The target is a BrnT family toxin from Alphaproteobacteria, or possibly one domain of it: MFSYDDDKREQTLRKHGIDFLDAAEVFASEHLLLPARSEIEQRQIAIGYVEGIAIAVVFTIRDDSIRIITARRARKNEREAYHTHVAQRDAENEKPN

The starting binder is an antibody Fv: VH: EVQLVESGAEVKKPGSSVKVSCKASGGLLVHRPYSWVRQAPGQGLEWMGGIDPKNGETNYAQKFQGRVTITADRSTSTVYMELSGLRSEDTAVYYCARSTVIKGDNGPKLWGRGTLVTVSS VL: QSVLTQPPSASGTPGQRVTISCSGSSSNSDDFNVYWYQQLPGTAPKLLIYRNDEPISGVPDRFSGSKSGTSASLAISGLRSEDEADYYCATWDKSLKVNVFGGGTKLTVL

In silico complex, binder last:
């Protein structure tokens, strides 16, 4: 389960064209976690693919659940980091033992 | 996983109308823009129009304005395209398609297999 | 309404790099964003490149897109026989709220 602010959901949809309900799908599949800067709370960025498009979801953990803060298209360097992450994981999984 | 399933092939007489349906399957609601695109035999892709099922807003290519009507039924997750005044040059494969997860540009991403409409006397 | 112009055909041999151009004639360059589709024989089109240069997940690295002003290009490096297909560019015209396809380019792999 996840939560969000309704006004932020509408703002993000207007600004970036991404609905938080669609963005939440990034957590259901392989994703890369990156740190995000915030003075108020600890935030992270999840980079992953939703229906073939790379999405960056800014979130925090609040009361042991995911709270989505905003979402946007992933930047080129973030897509590259994602693919490096997947390639390293696949190489680790192919090792014997 | 969402699939788009168009209605079956049809043979029509000149001057009649055709209404093609496109049903979204896989449990997802019709909440993003849909488009209809056709392709005559040996020809390129031709965008006909689209609809945003959330608010019913439609947009049509100028060539089809007045002949095409696109509607959506959110309760059945189905989008329809009706083309009137059929002529032989309307013989084509008709595709429905859904936009990307990014709203605001409504270019096709997820395509149906297409349905053939043949107009012959 | 926007018009997109593509060469009607292109060709290459296996291993070569081929480019397919797409030129807008009346688009605002700041809002000119191009999508690239591959259509294999007998199949529905498949989106390859989203908004000029972003590959869709699962598209091989040898496919790339670029844009300069109101011109866009699809590049296919390391050409393979399975790349033989029709390729379409498209753009969303925000002012008219319509999608426009180019005429398509038939790519032959010799």

The site centres on the target's E51–G52 loop and the flanking strand residues Y49, V50, I53 and A54. Around them lie helical L13, D22 and R79, loop residues G17 and I18, and strand residue R73. Binder residues are marked HC (heavy chain) or LC (light chain) and numbered sequentially along each chain; unmarked residues are the target's. Initially, HC R32 and HC R98 form salt bridges with E51, while CDR-H3 residues HC V101, HC I102 and HC K103 cover a largely nonpolar surface. The LC CDR-L2 region meets the G52 loop, R73 and R79.

All structures and binding effects described here are computed, not measured. Each mutant is made from, and compared with, the best design so far, called the reference.

The first mutant changes R to Q at HC position 32, in CDR-H1, and is predicted to bind far worse. The arginine pairs with E51, whereas glutamine can form hydrogen bonds but has no charge. Losing that attraction is a plausible cause, although the mutant has no reliable binding pose to inspect.

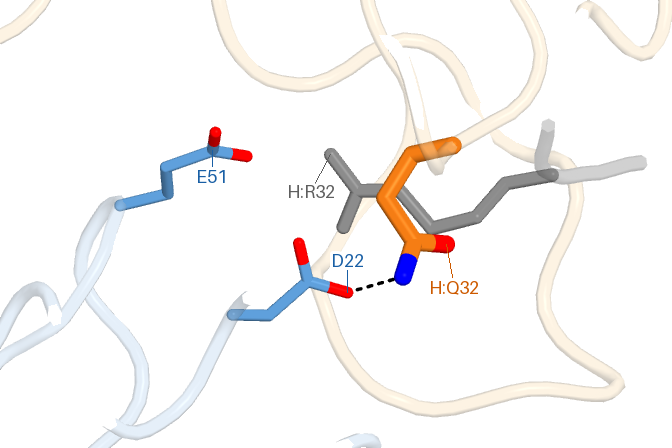
HC R32Q beside D22 and E51, with the old side chain in gray, the new one in orange and target residues in blue. Throughout, dashed lines are the polar contacts of just the one model drawn; the text counts only contacts that most of the models share.

Combining H to T at HC position 31 with Y to D at LC position 50 has a strongly negative predicted effect. HC H31, in CDR-H1, only grazes D22, but the framework residue LC Y50 rests against I53 and R73. Aspartate there would put a charge beside a hydrophobic side chain. The model cannot place this mutant with confidence, and neither substitution can be blamed individually.

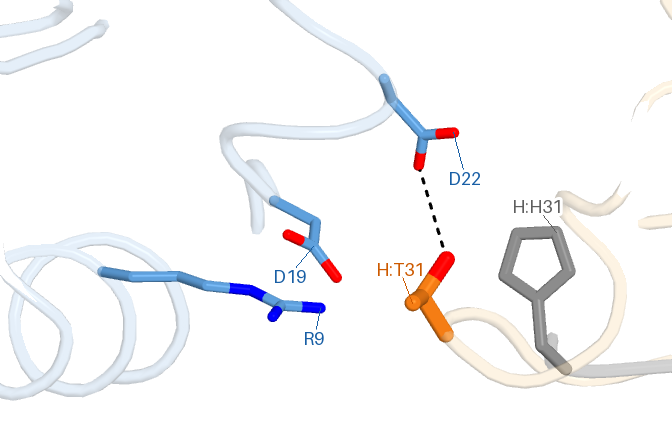
HC H31T with target residues R9, D19 and D22.

With I to K at LC position 56, in CDR-L2, the modelled interaction gets much weaker. The isoleucine lies against G52 and I53, and no dependable pose emerges with lysine. A flexible, charged side chain is probably a poor cover for this nonpolar spot.

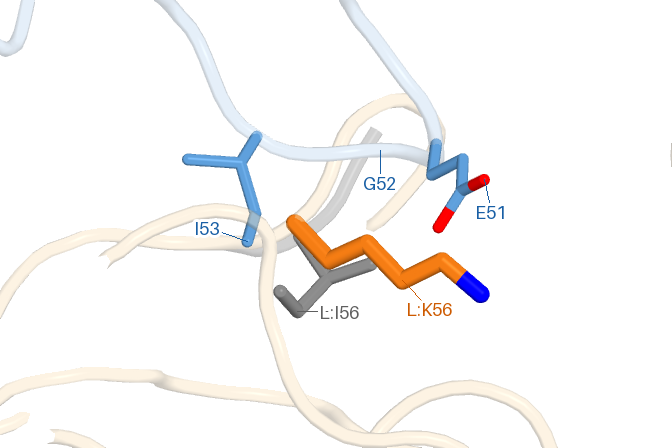
LC I56K near target residues E51, G52 and I53.

Predicted binding is reduced by L to F at HC position 28, in CDR-H1. The leucine has no lasting contact with the target and the mutant's pose is uncertain, so the contacts offer no explanation.

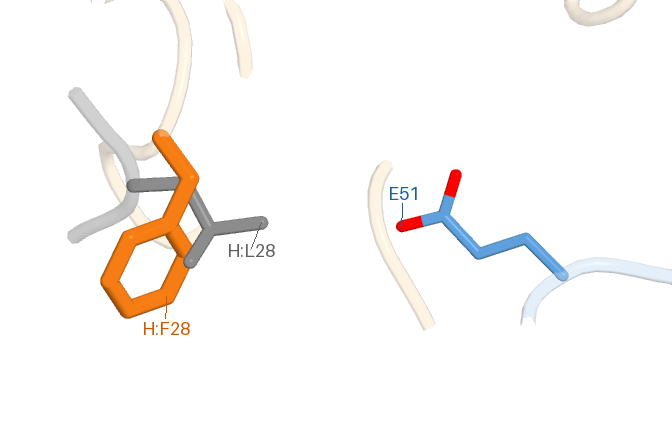
HC L28F shown with target residue E51.

When L to F at HC position 28 is joined by R to T at HC position 98, predicted binding falls sharply. HC R98, at the base of CDR-H3, forms a salt bridge with E51 that a short, neutral threonine cannot supply. The pose is again unresolved, but the larger drop than with phenylalanine alone suggests an added cost from removing the arginine.

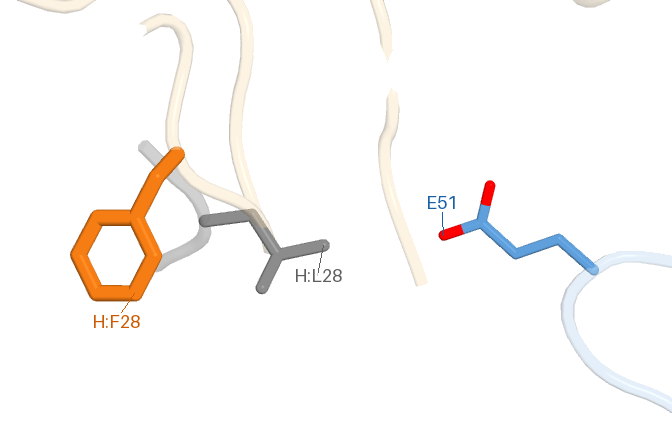
HC L28F and target residue E51, with the mutant laid onto the earlier design's pose.

A mutant carrying R to K at HC position 32 and P to K at LC position 55 is predicted to bind much worse. Lysine keeps the charge that HC R32 offers E51, but lacks its reach and broad guanidinium group. LC P55 has only marginal contact with G52, though proline may stiffen CDR-L2. Without a trustworthy pose, either substitution could be responsible.

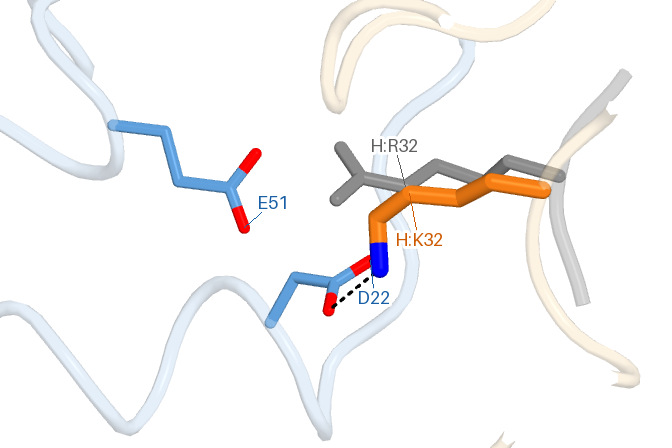
HC R32K with target residues D22 and E51.

Predicted binding is improved by R to M at LC position 51, in CDR-L2. The arginine lies against R73, bringing like charges together. Methionine keeps the packing with a long, neutral side chain, so the gain probably comes from relieving repulsion. This mutant becomes the reference.

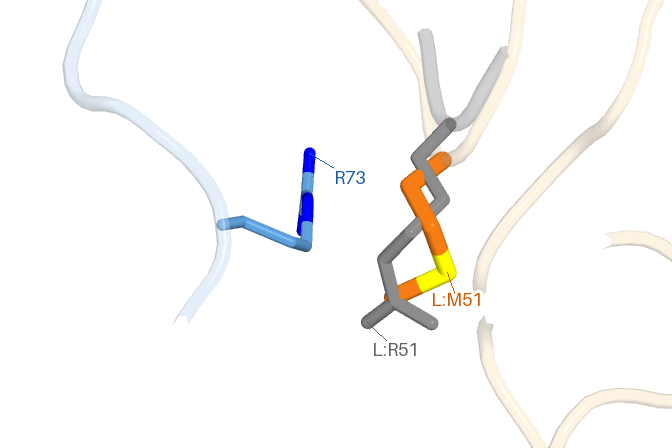
LC R51M beside target residue R73.

For K to R at HC position 109 together with Y to I at LC position 50, the predicted effect is positive. In CDR-H3, the lysine scarcely reaches E51, whereas arginine donates a hydrogen bond to its backbone. The smaller LC I50 keeps the contact with I53 but gives up R73. Elsewhere, HC H31 settles against L21, HC K54 approaches the like-charged R9, and LC E54 loses its hydrogen bond to the A54 backbone. The new bond to E51 may help, but the substitutions are not separated, and both enter the reference.

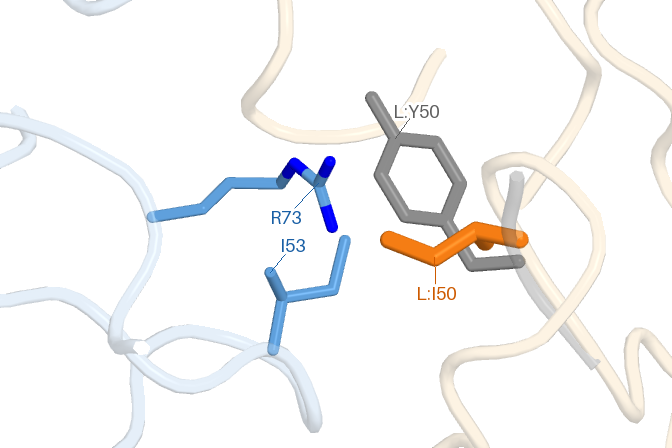
LC Y50I with target residues I53 and R73.

Changing R to E at HC position 98 makes the modelled interaction far weaker. The salt bridge with E51 gives way to a close approach of negative charges, which probably explains the loss. HC R109 now packs against E51, evidently without compensating.

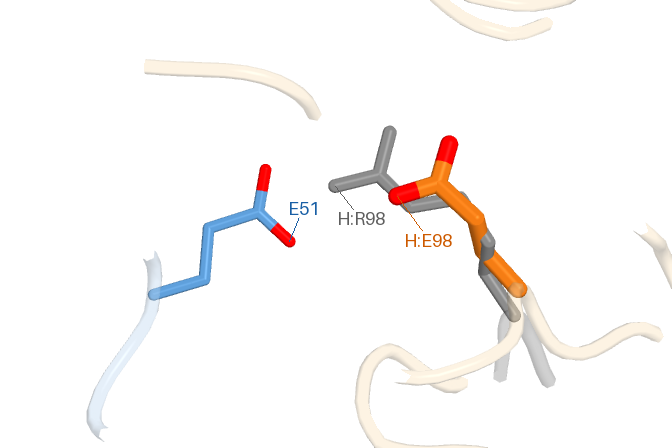
HC R98E beside target residue E51.

The pairing of R to G at HC position 32 with K to R at HC position 103 is predicted to bind far worse. Glycine forfeits the salt bridge with E51 and makes no stable target contact. HC R103 retains the lysine's packing on L13 and backbone hydrogen bond with G17, but no longer packs on G17; HC R109 gains contact with E51. The earlier glutamine result makes HC position 32 the likelier cause, without clearing HC R103.

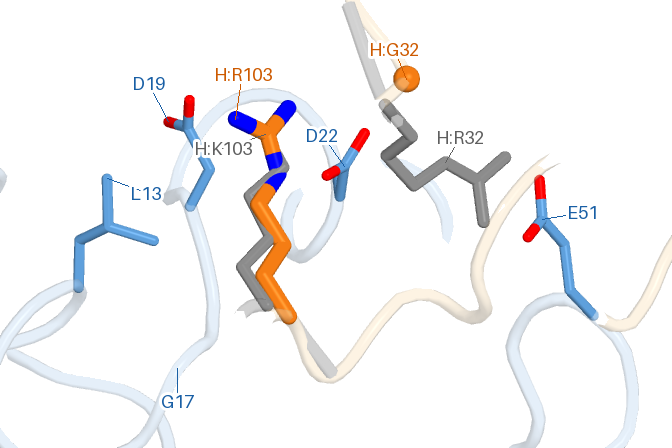
HC K103R and HC R32G with target residues L13, G17, D19, D22 and E51.

After E to D at LC position 54, in CDR-L2, predicted binding is essentially unchanged. Aspartate preserves the salt bridges with R73 and R79 and the packing on R79, while HC H31 loses touch with L21. The long target arginines can apparently accommodate either acid. The reference keeps glutamate.

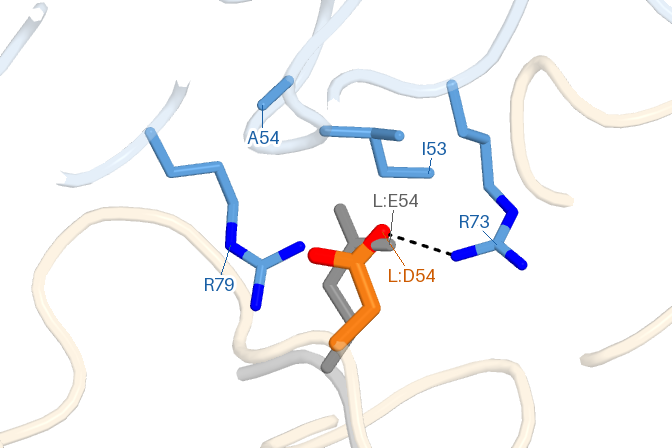
LC E54D with target residues I53, A54, R73 and R79.

The modelled interaction gets stronger with P to Y at HC position 33 and I to Y at LC position 50. The restored LC tyrosine again spans I53 and R73, as suits a broad aromatic ring. Neither proline nor tyrosine at HC position 33 steadily contacts the target, so any contribution from that CDR-H1 site is presumably indirect. HC H31 loses its contacts with L21 and D22, and HC K54 is no longer close to R9. The credit cannot be divided, and both substitutions are carried forward. In this new reference, HC R32 pairs with D22 as well as E51, and LC E54 again bonds to the A54 backbone, keeping its salt bridge with R73 and packing on R79.

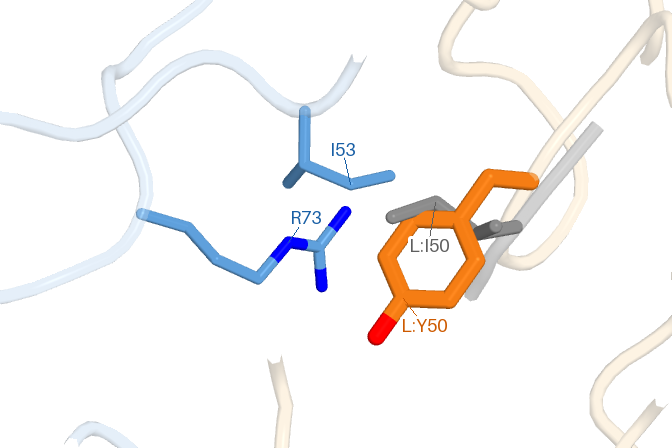
LC I50Y with target residues I53 and R73.

Predicted binding is greatly reduced by R to S at HC position 32 with R to K at HC position 109. Serine loses the salt bridges with D22 and E51, whereas the lysine still bonds to the E51 backbone. HC V101 also exchanges contact with I53 for E51. The missing charge at HC position 32 is the more likely cause, though it is not isolated here.

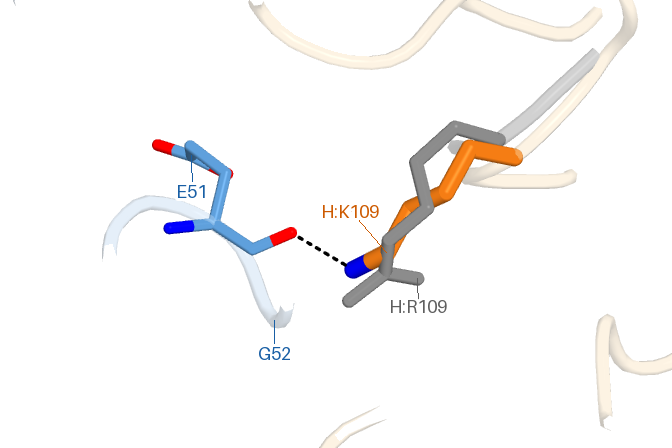
HC R109K with target residues E51 and G52.

With R to K at HC position 32 and E to Y at LC position 54, the predicted effect is strongly negative. The lysine pairs with D22 but not E51. The tyrosine still lies against R79, yet loses the salt bridge with R73 and the hydrogen bond to A54. LC M51 also loses R73, while HC V101 gains contact with E51. Charge pairing thus diminishes on both chains, and both losses may contribute.

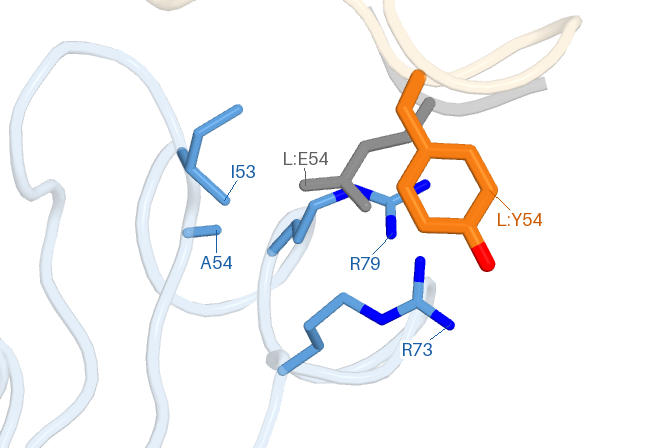
LC E54Y with target residues I53, A54, R73 and R79.

On its own, R to K at HC position 32 is predicted to bind worse. Lysine again keeps D22 and loses E51, while HC V101 trades I53 for E51 and HC H31 meets L13. Positive charge alone appears insufficient, probably because arginine's guanidinium can span the acids as a single amino group cannot. The milder decline also suggests that LC Y54 adds to the loss in the preceding mutant.

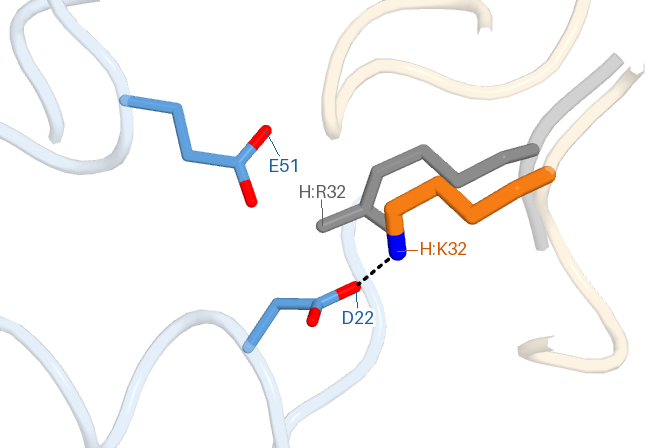
HC R32K with target residues D22 and E51.

The modelled interaction gets weaker with R to T at HC position 98 and I to V at HC position 102. Threonine loses E51, although HC R109 takes up a salt bridge with it, perhaps softening the loss. The isoleucine packs against I18, I53 and R73; the shorter valine keeps R73 and touches G17, but loses the target isoleucines. Either the missing arginine or the poorer hydrophobic fit could account for the result.

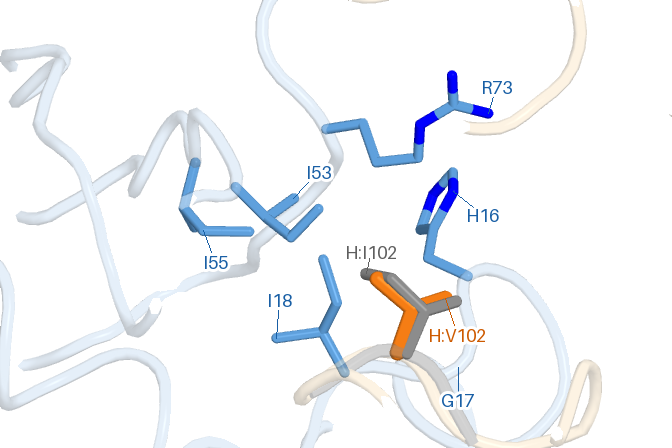
HC I102V with target residues H16, G17, I18, I53, I55 and R73.

A mutant with K to G at HC position 103 is predicted to bind much worse. The backbone hydrogen bond with G17 survives, but packing on L13 and G17 disappears. HC V101 loses I53, which LC I56 now touches. The lysine's aliphatic stem probably supplies useful packing, and glycine may also loosen CDR-H3.

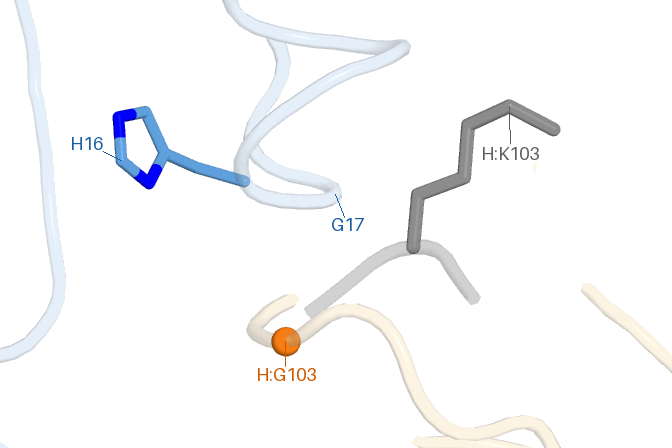
HC K103G near target residues H16 and G17, with the old binder laid onto the new pose.

The best design overall carries P to Y at HC position 33, K to R at HC position 109 and R to M at LC position 51, with LC position 50 back to tyrosine. It is predicted to bind far better than the starting antibody, and its interface is modelled with confidence.

Its sequence is: VH: EVQLVESGAEVKKPGSSVKVSCKASGGLLVHRYYSWVRQAPGQGLEWMGGIDPKNGETNYAQKFQGRVTITADRSTSTVYMELSGLRSEDTAVYYCARSTVIKGDNGPRLWGRGTLVTVSS VL: QSVLTQPPSASGTPGQRVTISCSGSSSNSDDFNVYWYQQLPGTAPKLLIYMNDEPISGVPDRFSGSKSGTSASLAISGLRSEDEADYYCATWDKSLKVNVFGGGTKLTVL

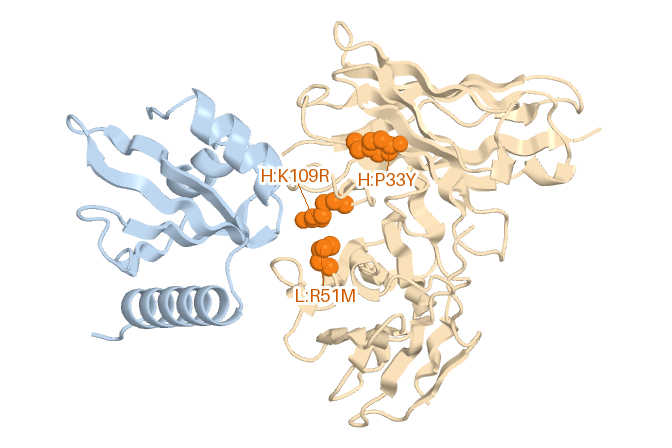
The whole final complex, with the target in pale blue, the binder in pale orange and side chains that differ from the start as orange spheres.

Against this target, the predictions favor a binder that answers each part of the site with matching chemistry. The acidic side calls for arginine at HC position 32, spanning D22 and E51, and at HC position 98, facing E51. Every mutant that replaces either has weaker predicted binding, even with lysine at HC position 32. HC R109 adds a hydrogen bond to the E51 backbone, though its individual benefit, like that of HC Y33, is unestablished.

Around I53, the favored design offers nonpolar surface through HC V101, HC I102 and aromatic LC Y50. LC I56 and LC S57 cover G52, and the long side chain of HC K103 lies on L13 and G17. On the basic side, by R73 and R79, the predictions favor an acid of either length at LC position 54 and a neutral packing residue such as methionine at LC position 51. They disfavor like charges facing E51 or R73, lysine at LC position 56, glycine at HC position 103 and phenylalanine at HC position 28.